# Design review: a nanobody against a SnoaL-like protein

The nanobody covers a stretch of exposed β-strands and neighboring loops on a SnoaL-like domain-containing protein from Betaproteobacteria. This surface mixes hydrophobic patches with charged side chains and accessible backbone.

Target sequence: MASSPDSTYARQIGTYLQALERGDVAAICALFAPDAQIHSPFLGWMAPAPFFEKVAAASGQSRITPIDICVSITGARRATGYFVYDWGLKDGSVVTFECVDVFEFDEAGLIERMKIVYDTHPVRDAVGDKYA

Starting nanobody: QVQLVESGGGLVQAGGSLRLSCAASGYTDSIIIMGWFRQAPGKEREGVAAMNLEYGTTLYADSVKGRFTISRDKGKNTVYLQMDSLKPEDTATYYCAAGTRRLRITGYTHWGQGTQVTVSS

Backbone model:
């Protein structure tokens, strides 16, 4: 069966969330275009590999609960993922984020930009624990 | 506010089992995560199990995976830690912890006083 672009984007986000839960940096990065960029408010733009390597290095077991995947009503190659990230750290502590990420796709269906709308950057603890 | 009371600790032989309970009281509607930590004398406190109460997801430290199980009573803010196949190295004070809802990020904000578990060889 032929897939619509929107169903392709939703599938890609679902695959991303599964790979993120596993901490599988290679599987995550395979979803991104070669020149893709990730934006966070604190770190600015970063390439996917260094970003997700930092996440994996800080992580113990994590669990991701997808809540919804929303597609663009404008026809843009854009979709959003809304999920809960129970992020386990190496010391066994857990920090829970409610995450909204915006994904923009190239014509081949690879992620070319991912924008983290909230400050849920997993490496925030490297700059201090502001919530303890 | 939120208060946490652990119970169920004690002395047990290696290979045995114990079940810890943690009852939350006070302003419990704000709790979104509960978990168990342990600290042996001279060691750092380490997390052993956690549950997101909103979605039911569970997380375990590698050292206890397959032997410990976190669970809860539905409709209550009581969590349990079932500890099976206990080893002398599980000897520690076990603490319950709870995280209350924040704007964007939730970690553990409340701690119980601890319950002693001693596993004899």
């Amino acid at each position: 069966m032929a897939s619509s672009p929107d169903s392709t984007y939703a599938r890609q986000i679902g695959t991303y969330l599964q790979a993120l839960e596993r901490g599988d940096v290679a599987a995550i990065c395979a979803l991104f275009a070669p020149d893709a960029q990730i934006h966070s408010p604190f770190l600015g733009w970063m390439a996917p590999a260094p970003f997700f390597e930092k996440v994996a290095a800080a992580s113990g077991q994590s669990r991701i609960t997808p809540i919804d995947i929303c597609v663009s009503i404008t026809g843009a190659r854009r979709a959003t993922g809304y999920f809960v990230y129970d992020w386990g750290l190496k010391d066994g502590s857990v920090v829970t984020f409610e995450c909204v990420d915006v994904f923009e796709f190239d014509e081949a269906g690879l992620i070319e930009r991912m924008k983290i709308v909230y400050d849920t950057h997993p490496v925030r603890d490297a700059v201090g624990d502001k919530y303890a | 506010q939120v208060q946490l009371v652990e119970s169920g600790g004690g002395l047990v032989q290696a290979g045995g089992s114990l079940r810890l309970s943690c009852a939350a009281s006070g302003y419990t509607d704000s709790i979104i995560i509960m978990g168990w930590f342990r600290q042996a004398p001279g060691k750092e406190r380490e997390g052993v199990a956690a549950m997101n109460l909103e979605y039911g997801t569970t997380l375990y430290a590698d050292s206890v995976k397959g032997r410990f199980t976190i669970s809860r009573d539905k409709g209550k803010n009581t969590v349990y830690l079932q500890m099976d196949s206990l080893k002398p190295e599980d000897t520690a004070t076990y603490y319950c912890a709870a995280g209350t809802r924040r704007l964007r990020i939730t970690g553990y904000t409340h701690w119980g006083q601890g319950t002693q578990v001693t596993v004899s060889s």

Numbering runs sequentially along each chain, not by an antibody scheme, and residues are the nanobody's unless labeled as the target's. Every structure and effect described here is computed by a predictive model rather than measured.

## 1. Y55E/Y108V

Y55E/Y108V, placed in the starting design, is predicted to be very unfavorable to binding. Y55 in CDR2 lies against target T65, I67 and V84, while Y108 in CDR3 covers target S93 and V94. The variant has no reliable bound structure. Putting charge on a largely nonpolar patch and shrinking the other ring to valine could each contribute.

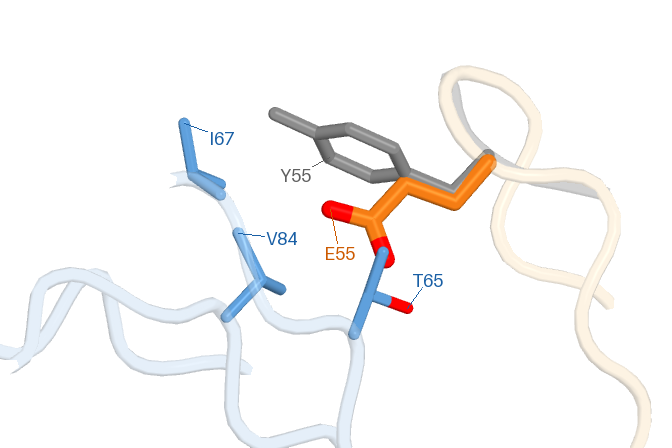
Y55E overlaid on the earlier pose near target T65, I67 and V84, with the old side chain gray, the new orange and target residues blue. Here and below, any dashes link polar atoms that lie close in one sampled model; the description keeps to bonds found in a majority of the models.

## 2. L59H/Y108L

The L59H/Y108L variant is expected to lose much of its affinity. L59 in CDR2 rests along target Q61, S62 and R63, and Y108 against target S93 and V94. Histidine adds polarity and leucine removes a flat ring, but without a dependable pose neither can be singled out.

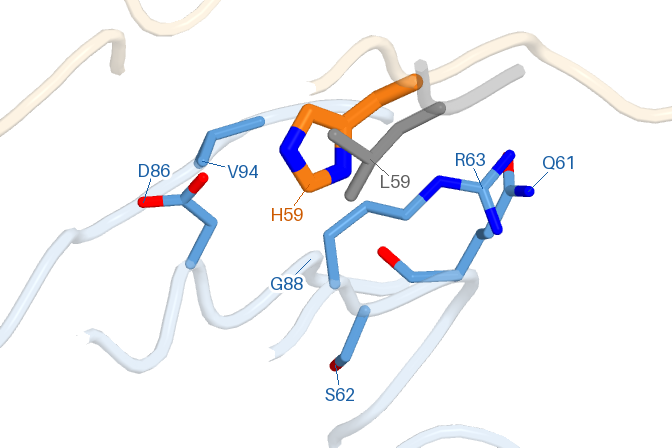
L59H beside target Q61, S62, R63 and D86.

## 3. T106N/G107D

With T106N/G107D in CDR3, modelled association is strongly disfavored relative to the starting design. T106 forms a backbone-to-backbone hydrogen bond with target T96, and G107 grazes target V94. The new contacts are uncertain, though replacing glycine with aspartate may crowd this close approach.

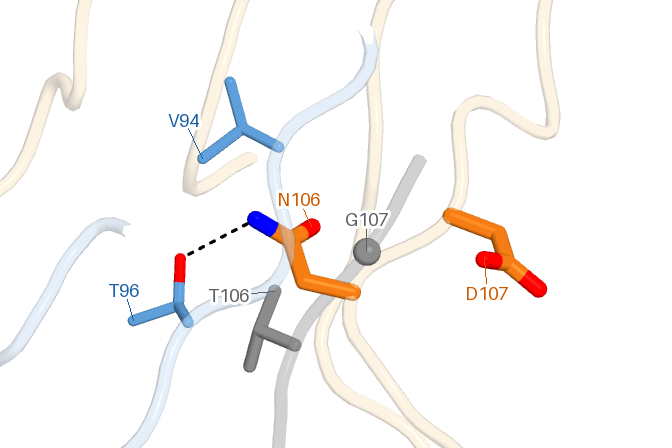
T106N/G107D beside target V94 and T96.

## 4. I33E/I105D

The I33E/I105D variant is predicted to bind far worse. I33 in CDR1 meets target V94, and I105 in CDR3 meets target F97. No convincing complex emerges, plausibly because carboxylates are costly to strip of water against hydrophobic partners.

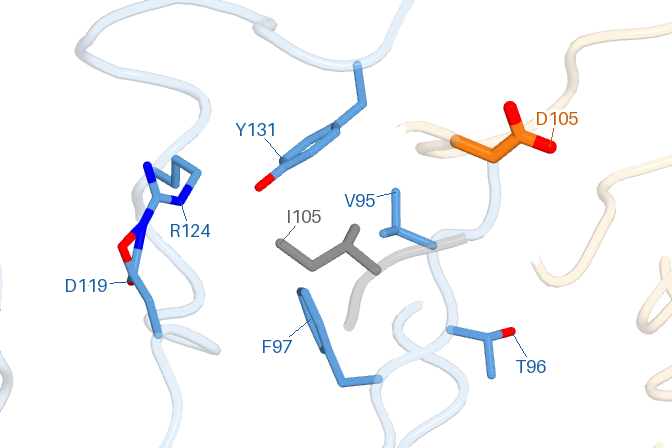
I105D overlaid on the earlier pose near target V95, T96, F97 and D119.

## 5. T58Y/L59R

By prediction, T58Y/L59R seems highly unfavorable to binding. In CDR2, T58 makes a backbone hydrogen bond to target R63, which L59 also touches. The variant cannot be placed reliably; added bulk and a positive charge near that arginine are possible causes.

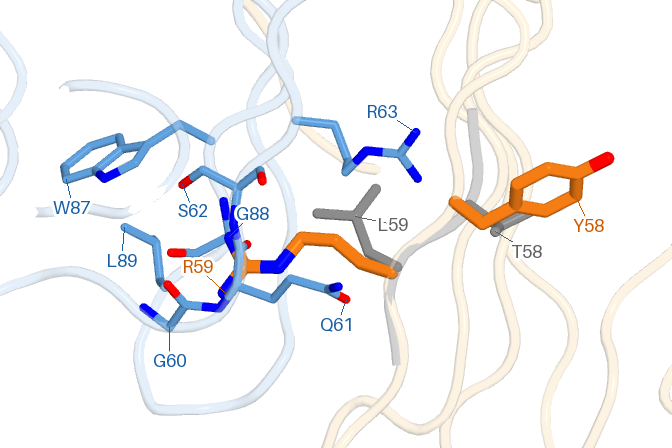
T58Y/L59R overlaid on the earlier pose near target Q61, S62 and R63.

## 6. I32Y/Y55D

I32Y/Y55D is expected to cost a great deal of affinity. I32 in CDR1 only brushes target T96, whereas Y55 covers target T65, I67 and V84. The pose is again uncertain. As in design 1, an acid may suit this patch poorly, although neither design isolates that change.

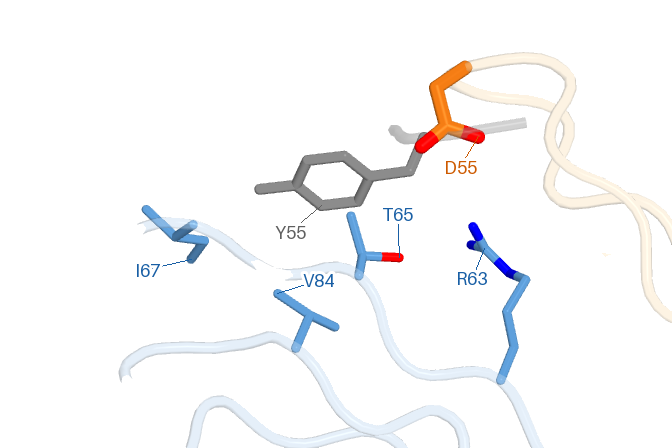
Y55D beside target R63, T65, I67 and V84.

## 7. L59V/T106S

For the binder carrying L59V/T106S, computed association is heavily disfavored. Each change removes just one carbon, from the leucine along target Q61 to R63 or the threonine paired with target T96. Even so, no trustworthy pose remains, suggesting that shape matters closely at one or both sites.

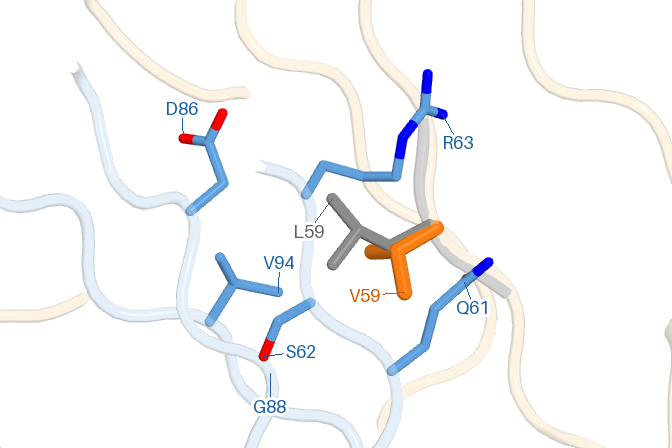
L59V overlaid on the earlier pose near target Q61, S62, R63 and V94.

## 8. L103R/R104G

The L103R/R104G variant is predicted to bind better and becomes the current lead. In CDR3, L103 has no consistent partner, while R103 forms a salt bridge with target D119 and leans on target H121, despite the like charge of target R124 nearby. G104 gives up the old arginine's packing against target Y118 and D119, only skimming target T96, F97 and D119. The shifted arginine may be better placed, and glycine may help the loop bend.

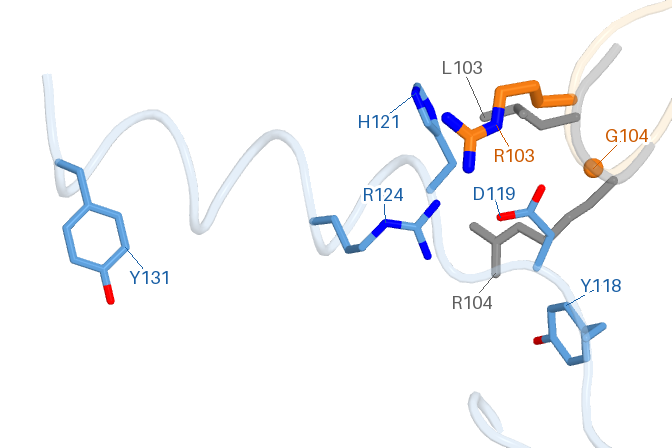
L103R/R104G beside target Y118, D119, H121 and R124.

## 9. L59R/R103L

Placed in the current lead, L59R/R103L appears very unfavorable to modelled binding. L59 fits against target Q61, S62, R63 and D86, and leucine cannot keep R103's salt bridge to target D119. The bound arrangement is unresolved, as it is with L59R in design 5, but both changes may contribute.

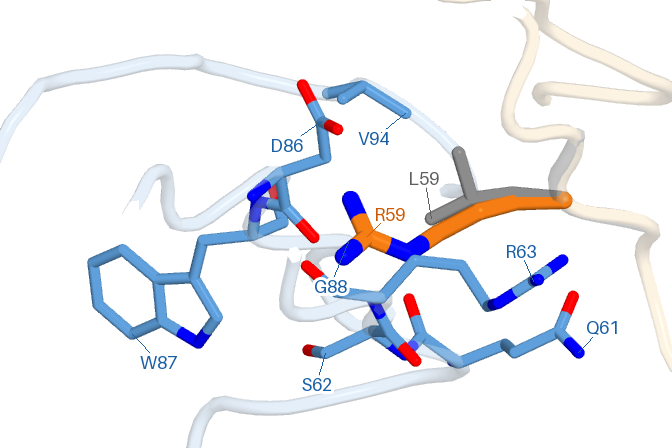
L59R overlaid on the earlier pose near target Q61, S62, R63 and D86.

## 10. I32A/Y108F

The I32A/Y108F variant is expected to roughly keep the current lead's affinity, and is not carried forward. A32 loses the lead's contact with target T96, while I33 shifts from target V94 to T96. F108 retains target V94 but leaves target S93. The tyrosine hydroxyl and the bulk at 32 therefore look dispensable here.

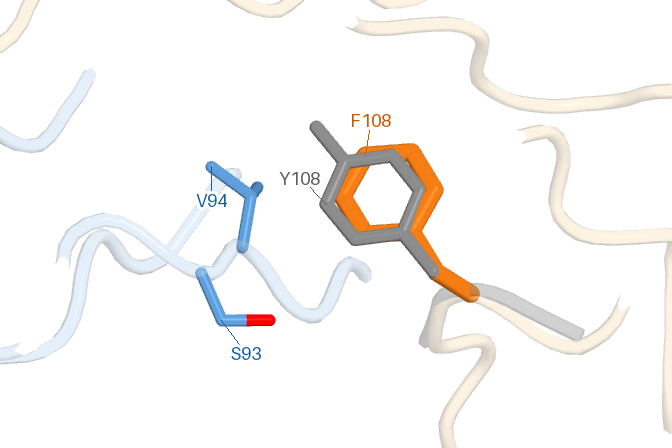
Y108F beside target S93 and V94.

## 11. T58E/T106R

With T58E/T106R, predicted association is far less favorable than for the current lead. Both threonines make backbone hydrogen bonds, to target R63 and T96 respectively, and T106 also nestles against its partner. No credible pose results. Threonine's branching favors extended backbone, which long charged side chains may support less well.

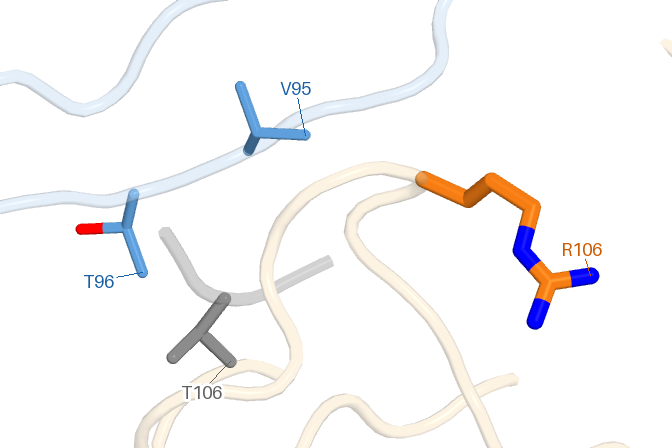
T106R overlaid on the earlier pose near target V95 and T96.

## 12. A50L/T57S

The A50L/T57S variant is computed to bind much worse. In CDR2, A50 sits against target V94, while T57 touches target R63 and hydrogen-bonds to target D86. Leucine may overfill the space and serine may pack less well, but there is no reliable structure to decide between them.

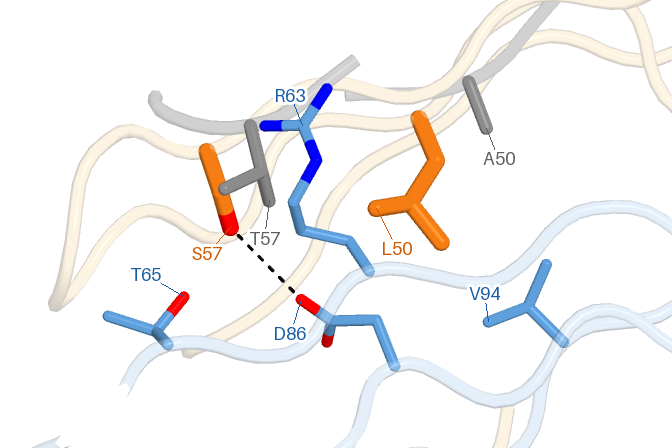
A50L/T57S beside target R63, T65, D86 and V94.

## 13. I33L/R102V

I33L/R102V seems favorable to predicted binding, and both changes join the current lead. L33 keeps the isoleucine's contact with target V94. In CDR3, R102 lacks a stable partner, whereas V102 reaches target V123. Either that hydrophobic contact or a better fit at 33 could explain the gain.

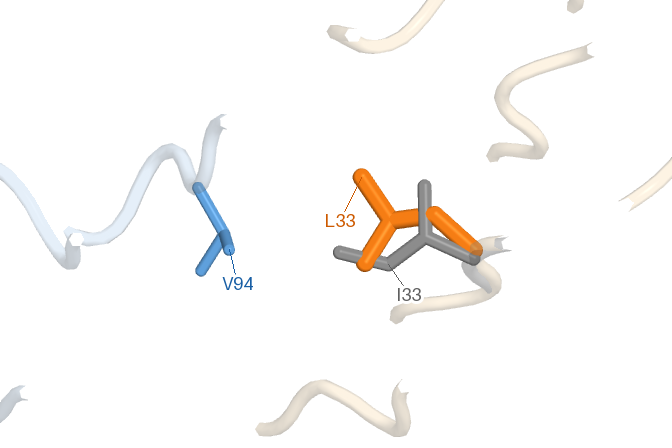
I33L beside target V94, with the old binder overlaid on the new pose.

## 14. T57R/V102N

The T57R/V102N variant is expected to gain affinity and becomes the current lead. R57 trades threonine's hydrogen bond to target D86 for a salt bridge with target E21 and hydrogen bonds to target T65 and the backbone of target I64. It still lies along target R63, despite their like charges. These additions plausibly outweigh two further losses: N102 leaves target V123, and L59 leaves target Q61.

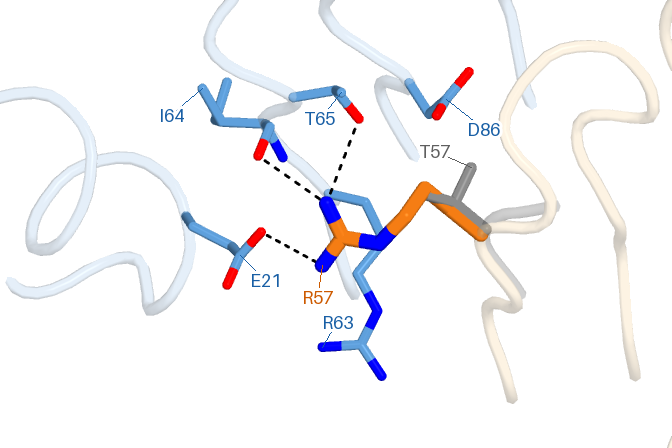
T57R beside target E21, R63, I64, T65 and D86.

## 15. R57T/R103L

For the double reversion R57T/R103L, modelled association is disfavored relative to the current lead. T57 recovers its bond to target D86 and L59 regains target Q61, but the links to target E21, I64 and T65 disappear. L103 makes only glancing contact with target D119 and R124. Losing both salt bridges is a likely cause, with each one's share unknown.

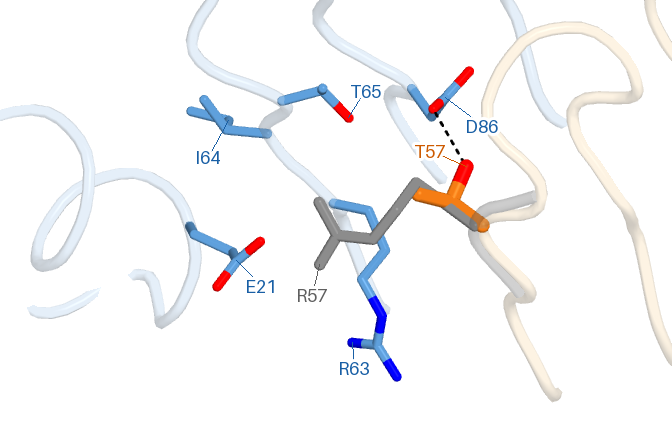
R57T beside target E21, R63, I64, T65 and D86.

## 16. R57W/T58G

The R57W/T58G variant is predicted to bind far worse than the current lead. W57 still rests on target R63 but makes none of arginine's polar links. G58 loses the backbone hydrogen bond to target R63, and N52 loses one to target T96. Packing alone apparently cannot replace this network, and glycine may loosen the strand.

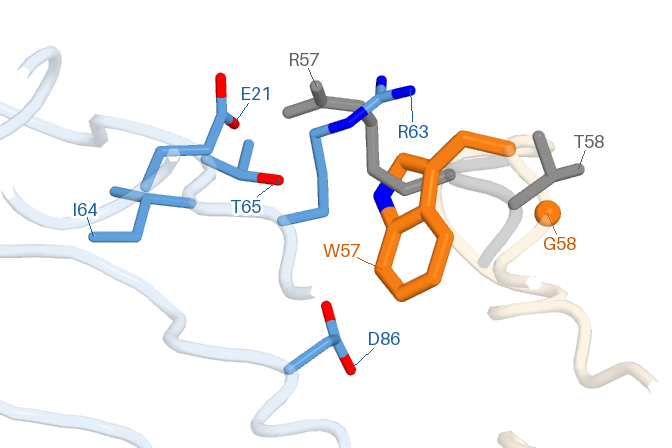
R57W/T58G beside target E21, R63, I64, T65 and D86.

## What this target wants

The best is design 14, which carries I33L/T57R/R102N/L103R/R104G and is predicted to bind far better than the start, with a confidently modelled interface.

Final nanobody: QVQLVESGGGLVQAGGSLRLSCAASGYTDSIILMGWFRQAPGKEREGVAAMNLEYGRTLYADSVKGRFTISRDKGKNTVYLQMDSLKPEDTATYYCAAGTRNRGITGYTHWGQGTQVTVSS

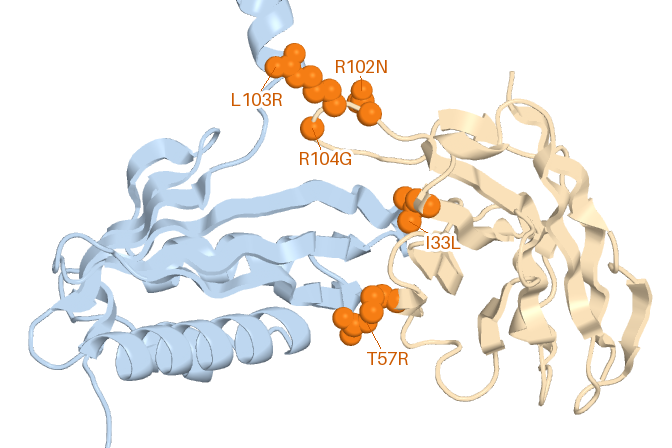
The final complex, with the target pale blue, the binder pale orange and side chains that differ from the start as orange spheres.

The predictions favor a binder held by backbone hydrogen bonds, from G47, T58, Y60 and T106 to target D91, R63, Q61 and T96 respectively. Nonpolar packing accompanies them: L33, a small A50, L59 and an aromatic residue at 108 surround target V94, Y55 covers target T65, I67 and V84, and I105 meets target V95, F97 and Y118. Arginines are favored at 57 and 103, where they reach target E21 and D119, the latter alongside glycine at 104.

The predictions disfavor designs that put acids at 33, 55 or 105, enlarge A50 or G107, or replace T58, L59 or T106. Because every design changes two positions at once, these single-position preferences remain inferences.